# Tuning a minibinder against a NarL/FixJ family response regulator

The target is a DNA-binding response regulator of the NarL/FixJ family.

Target sequence: MKRVTEESTSPNVIKVIVANLPIMLCELLQNAFEAVPDIQIIAPVNDVQHLLNAARPLPVDVILLGSSRMESRIENTHGAVSILQSLPEFYKDARVVVLTQDPDYAEVISLFRAGAKGIFGSADLRFELLCKCIRCVHQGQIWAKNELLAHLVSSLSHPRSTNVIDRHGKPLLTTREQQVLHLLSDGLSNSELATVLKLSEHTIKNHLFRIYDKLGVSNRMEAVLYALTPRDVHHPPVQNRPTHPASSNKIAIIKTA

Starting binder: GILFVIETDDYRLVITREGDRIVFNIVTSDGFRIIIFIDDDDPDFISIQVEDDENDLFRRLAQ

The two are predicted to dock like this:
Amino acid sequence: MKRVTEESTSPNVIKVIVANLPIMLCELLQNAFEAVPDIQIIAPVNDVQHLLNAARPLPVDVILLGSSRMESRIENTHGAVSILQSLPEFYKDARVVVLTQDPDYAEVISLFRAGAKGIFGSADLRFELLCKCIRCVHQGQIWAKNELLAHLVSSLSHPRSTNVIDRHGKPLLTTREQQVLHLLSDGLSNSELATVLKLSEHTIKNHLFRIYDKLGVSNRMEAVLYALTPRDVHHPPVQNRPTHPASSNKIAIIKTA
Amino acid sequence: GILFVIETDDYRLVITREGDRIVFNIVTSDGFRIIIFIDDDDPDFISIQVEDDENDLFRRLAQ
Repeated sequence: MKRVTEESTSPNVIKVIVANLPIMLCELLQNAFEAVPDIQIIAPVNDVQHLLNAARPLPVDVILLGSSRMESRIENTHGAVSILQSLPEFYKDARVVVLTQDPDYAEVISLFRAGAKGIFGSADLRFELLCKCIRCVHQGQIWAKNELLAHLVSSLSHPRSTNVIDRHGKPLLTTREQQVLHLLSDGLSNSELATVLKLSEHTIKNHLFRIYDKLGVSNRMEAVLYALTPRDVHHPPVQNRPTHPASSNKIAIIKTA
Repeated sequence: GILFVIETDDYRLVITREGDRIVFNIVTSDGFRIIIFIDDDDPDFISIQVEDDENDLFRRLAQ
């Protein structure tokens, strides 16, 4: 019983449900996907209640989910976030692509945190691009607009080390002072700071004194609270990192036009 | 081939050309790894592969 039929074990066909979209769009998508051999619309479910109350699980790989942006008298009052949070457990392995109109950054993040794996703007709707989105998401990837890239790279820096600027947009703290403040906000003692940064405790205390003076705070706790307060400012990472004399550092930097 | 390398105390970012796409390979100092793809045909979109916990990515983005 080791070999199973193509229908039950490994079809190359991505099984898709379309939900919470205008019925005309559901029908157009269903017709368009007939010509796409690796993607099949199993059941266009334009009624959210059918998606949430399905009596029997379907073998679903991807859910294309519409987003409601209106909460008033419109029949479709379910937001995509609410639907994502209410999905039955048997859909837990399905990956959800939300189709929405012109989402802002906060909306994008809330959708991802609710469980979306792709966000596709209706203003960007090209059928070939939607197919690519479905394939990428099915493969375990996350799909988003390029604008997310800048936010992603900025978020990889420790925010506190890049958030402190003066009123003229110039960094208030030196690069070293920013490192100290960040580690301080993680709860490191002066001894631990000295160890991590390979400095003396005396040097750490001098950095802390300068940090307190520059931030206008009086003590460690105020500095930590200052560092944890959200800021809107990010700047590019420093690119002039010194090369160790060891031959194992093989970082190639290529600038192209 | 490699287009650009950015290395900071917080992360290492290697940008490469792989055929018809650009790839951002990122490793943070705390070991978080992501790979970002941009296809030449669709430069307004990215796809992201997270090696570990996707929720950690979204948490970082929410800050």

All structures and effects on binding here are computed predictions, not measurements.

## Round 1: I46F and A62Q

Together, I46F and A62Q are expected to weaken the complex severely. Binder I46 pairs its backbone with target A144 and rests against N146 and L149, while binder A62 only grazes the target. The variant cannot be placed reliably. A bulky ring may disrupt the strand pairing, but neither replacement is tested alone. The starting binder remains the current lead.

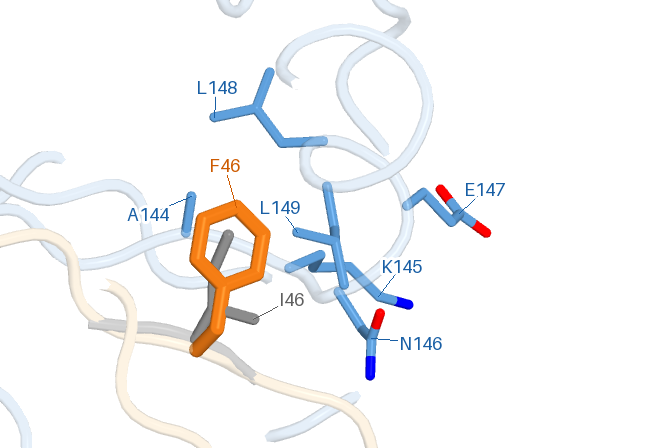
I46F overlaid on the earlier pose near target A144, N146 and L149, with the old side chain gray, the new one orange and target residues blue. Each close-up shows one of several predicted models, with close polar atoms joined by dashes; the description keeps to bonds found in a majority of the models.

## Round 2: S47I and L61M

Under S47I and L61M, predicted binding is better. Binder position 47 gives up its hydrogen bond to target Q141 but now reaches W143 alongside C136 and Q141. On the binder's helix, M61 keeps the leucine's contacts and also leans against target Y105. Added nonpolar contact at either site could explain the gain, and both replacements enter the current lead.

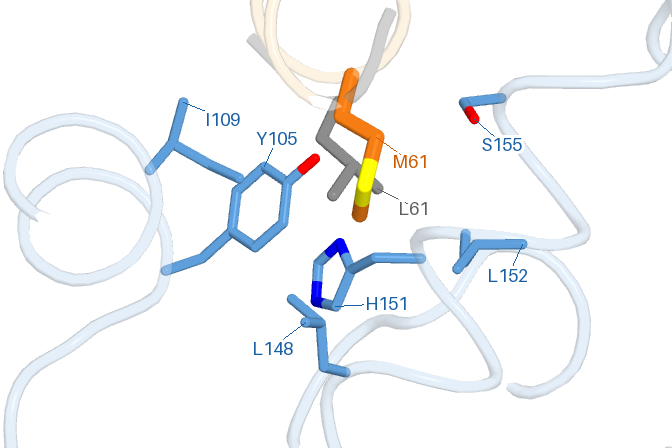
L61M among target Y105, I109, L148 and L152.

## Round 3: F4R and D42S

With F4R and D42S, the binder is predicted to grip the target better. Position 4, on its first strand, switches from target T229 to I253. Loop position 42 trades salt bridges with target R126 and K132 for a hydrogen bond to K132, which now pairs with binder D41. Serine may ease charge crowding in this acidic loop, though this round cannot separate the replacements. Both carry forward.

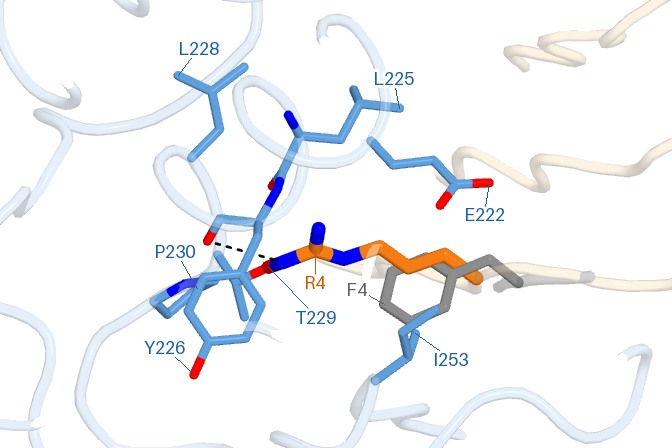
F4R near target T229 and I253.

## Round 4: M61L and A62S

The likely effect of M61L and A62S is that binding gets neither stronger nor weaker. Binder L61 loses target Y105 and L148, while binder S62 adds a hydrogen bond to target R113. These changes may cancel, or both may matter little. Neither is kept.

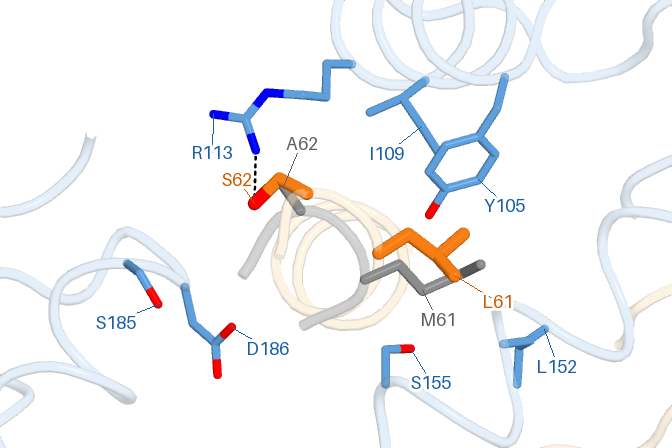
M61L and A62S beside target Y105, I109, R113 and L152.

## Round 5: F24Y

F24Y is expected to leave the strength of the complex unchanged. Either ring, on the binder's third strand, lies against target L149, and the added hydroxyl finds no steady partner on the target. The current lead keeps F24.

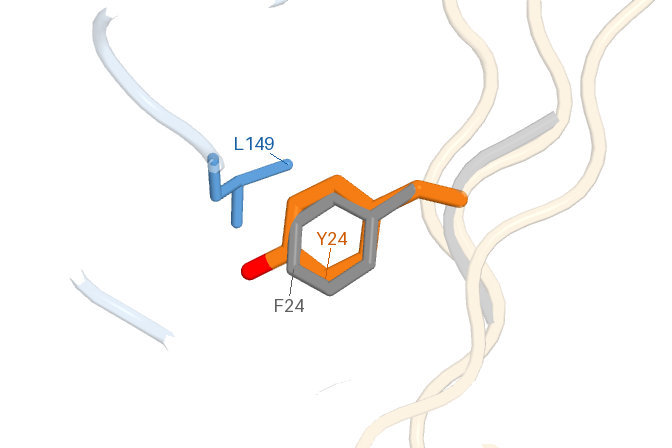
F24Y next to target L149.

## Round 6: E7D and M61L

Under E7D and M61L, modelled binding is essentially unaffected. Neither acid at binder position 7 holds a target contact. Binder L61 covers less of the target than methionine but retains I109 and L152 there, which seems to suffice. That hints that S47I mattered more in round 2. The current lead stands.

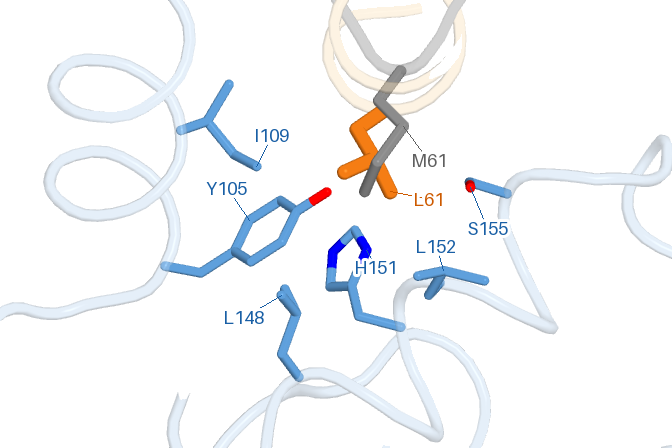
M61L facing target Y105, I109, L148 and L152.

## Round 7: R4F

With R4F, the predicted grip is about the same. Restoring phenylalanine drops the contact with target I253 at no evident cost. Since this variant still carries S42, the gain in round 3 probably comes from D42S. The current lead retains R4.

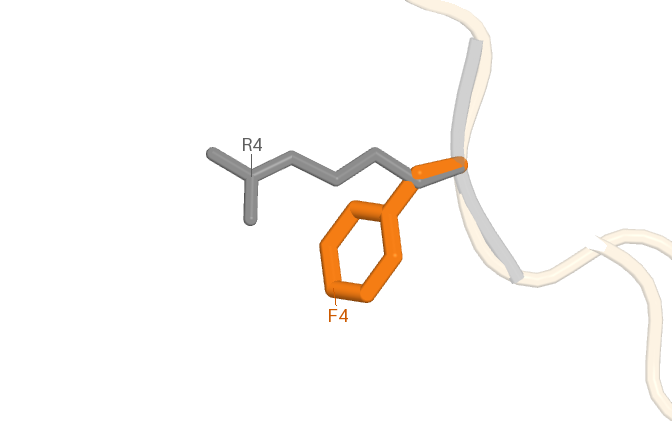
R4F, with no target residue close enough to draw.

## Round 8: R4L

R4L is predicted to make binding neither stronger nor weaker. Leucine touches target I254 in place of I253. Charged, aromatic and aliphatic side chains all fare alike, so binder position 4 appears peripheral. The replacement is dropped.

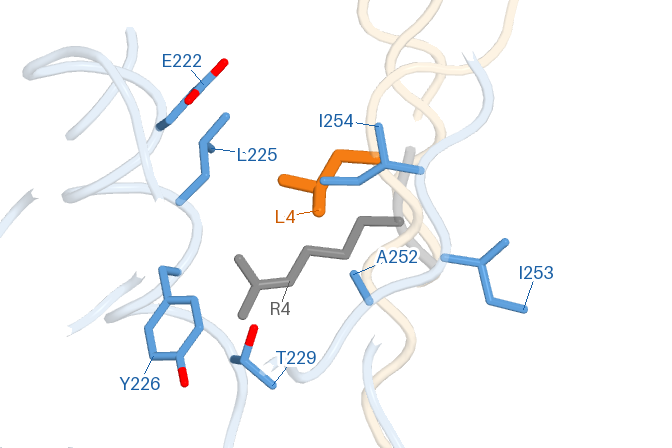
R4L near target I253 and I254.

## Round 9: F24I and I47T

F24I and I47T are expected to leave the complex about as stable as before. Binder I24 still meets target L149. Binder T47 keeps target C136, Q141 and W143, and hydrogen-bonds to Q141 as binder Q49 lets go of it. Threonine and isoleucine both reach target W143, which serine did not, so a beta-branched shape may be what counts. Neither replacement is adopted.

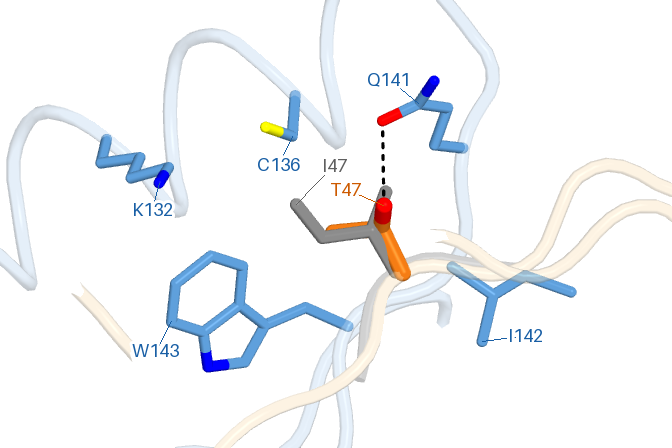
I47T against target C136, Q141 and W143.

## Round 10: E7D

Under E7D alone, computed binding is much the same. Binder E7 has no lasting partner on the target, and aspartate merely brushes target H244, so shortening this acid seems to have little to act on. E7 stays.

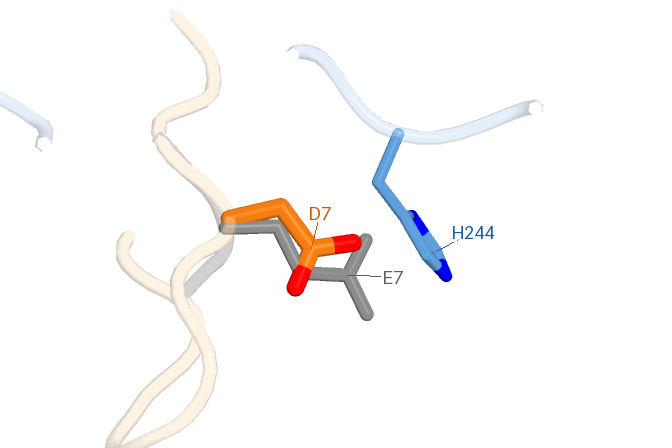
E7D near target H244.

## Round 11: E54W

With E54W, the binder is predicted to grip the target worse. E54, on the binder's helix, forms salt bridges with target R95 and K117. Tryptophan still lies against target K117 and I142 but has no charge to offer, so the lost salt bridges are the probable cause. The current lead keeps E54.

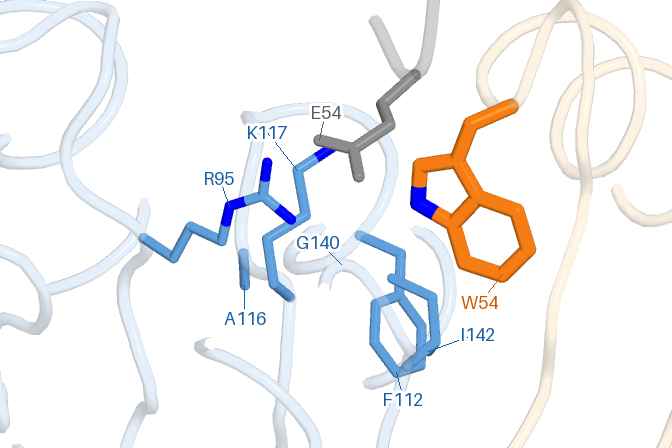
E54W beside target R95, K117 and I142.

## Round 12: I15R and I46V

The expected effect of I15R and I46V is no real change in binding. Binder position 15 loses only a faint touch on target L225. The pose shifts, and binder V46 no longer reaches target L148 or L149, yet its backbone bond to target A144 survives. That pairing may be why a smaller side chain is tolerated. The current lead is unchanged.

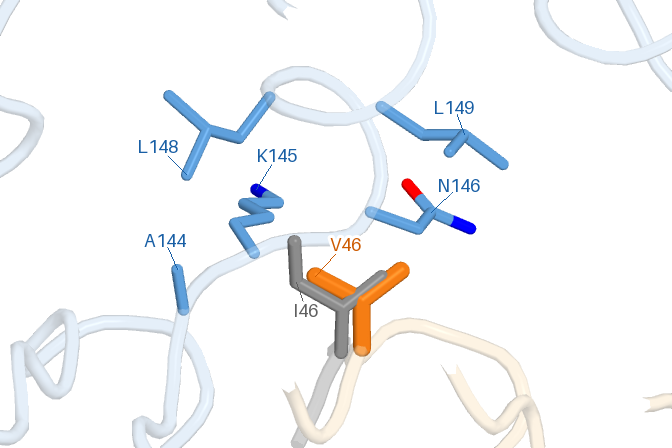
I46V near target A144, N146, L148 and L149.

## Round 13: I2R

I2R is expected to leave the complex as strong as it was. Binder I2 only skims target K255, and arginine settles on no target residue, suggesting that this end of the first strand contributes little. It is not carried forward.

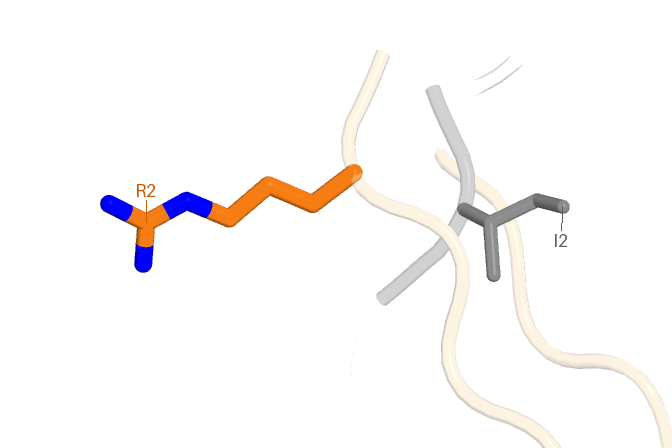
I2R, with no target residue within drawing range.

## Round 14: I15V

Under I15V, predicted binding is effectively unaltered. Both side chains make only glancing contact with target L225, which fits the tolerance of arginine at this spot on the binder's second strand. I15 remains.

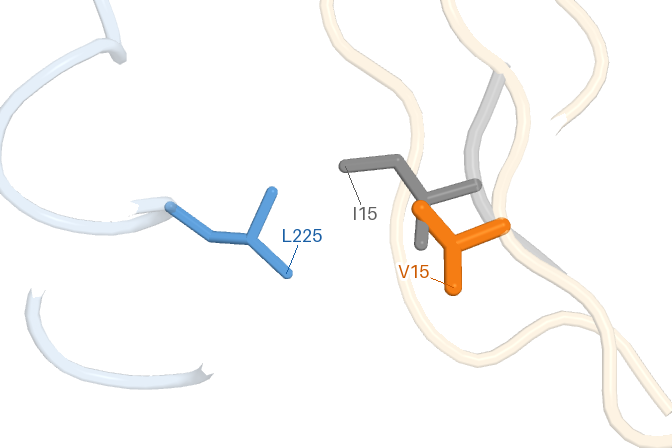
I15V near target L225.

## Round 15: D52G

With D52G, the modelled grip on the target is better. Neither residue has a stable target contact, so local contacts do not explain it. Glycine may relax the loop between the binder's last strand and its helix. Elsewhere, binder D10 settles against target H158 and binder T28 against target L156, though the latter also appears in neutral variants. D52G joins the current lead.

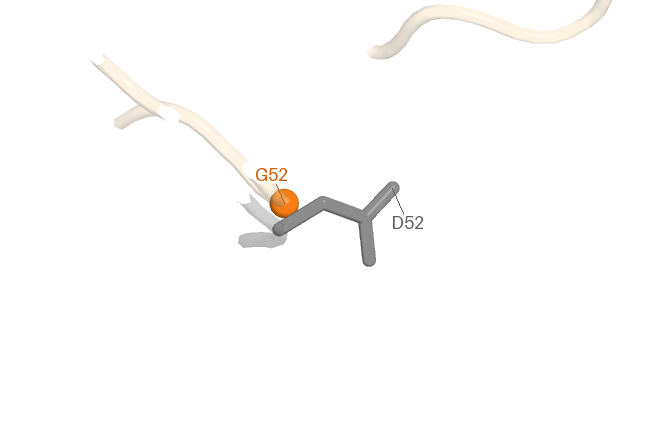
D52G, with no target residue near enough to show.

## Round 16: F58Y and M61K

The predicted effect of F58Y and M61K is that binding gets much weaker. Binder M61 sits among target Y105, I109, L148, L152 and S155, and lysine holds none of them. Binder Y58 keeps target F112 but exchanges I142 for R113, and the pose moves. Putting a charge at a largely hydrophobic patch is a plausible cause, although the tyrosine may share the blame. Both are discarded.

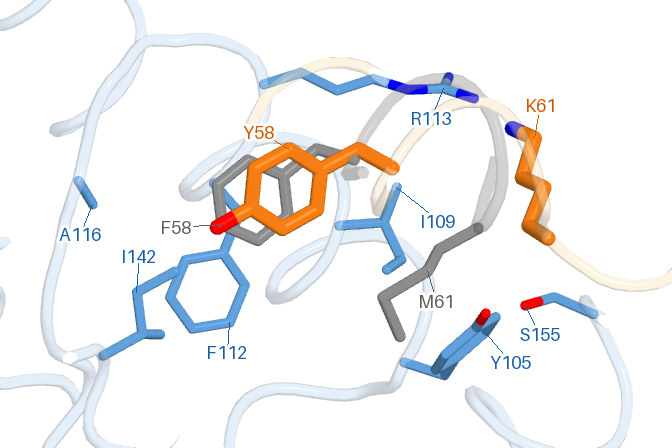
F58Y and M61K near target Y105, I109, F112, R113 and I142.

## Round 17: D44N and I46L

D44N and I46L are expected to leave the complex about equally strong. Binder position 44 bonds to target N146 through its backbone, which asparagine can also do. Binder L46 preserves the pairing with target A144 and the contacts with L148 and L149, so it seems a fair stand-in for isoleucine. Neither is taken up.

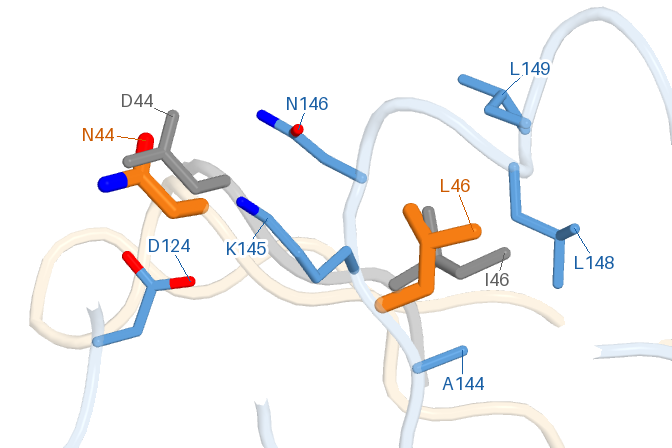
D44N and I46L along target A144, N146, L148 and L149.

## What the predictions favor

The best design overall comes from round 15. It carries F4R, D42S, S47I, D52G and L61M, and its predicted binding is far better than the starting binder's.

Final binder: GILRVIETDDYRLVITREGDRIVFNIVTSDGFRIIIFIDDDSPDFIIIQVEGDENDLFRRMAQ

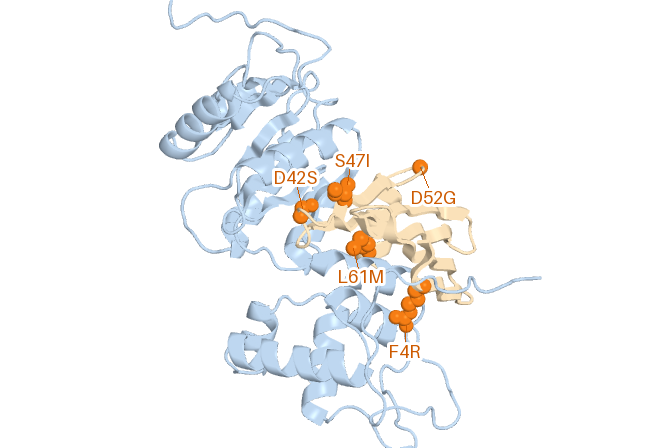
The final complex, with the target pale blue, the binder pale orange and side chains that differ from the start as orange spheres.

The predictions favor a binder strand whose positions 46 and 48 pair with the backbone of target A144 and I142. Binder position 46 suits an aliphatic side chain (isoleucine, leucine or valine), while F45 and an isoleucine or threonine at 47 cover target W143.

On the binder's helix, they favor an acid at 54 for target R95 and K117, phenylalanine at 58 for target F112 and I142, and methionine or leucine at 61 for target I109 and L152. In the binder's loops, serine is preferred at 42, beside the acids that engage target K132, and glycine at 52. Binder position 24 accepts several sizeable side chains against target L149, and positions 2, 4, 7 and 15 look permissive.

Avoid trading the charge at binder position 54 for bulk. An aromatic ring at 46 and a charge at 61 also look risky, though each was tried only alongside another replacement.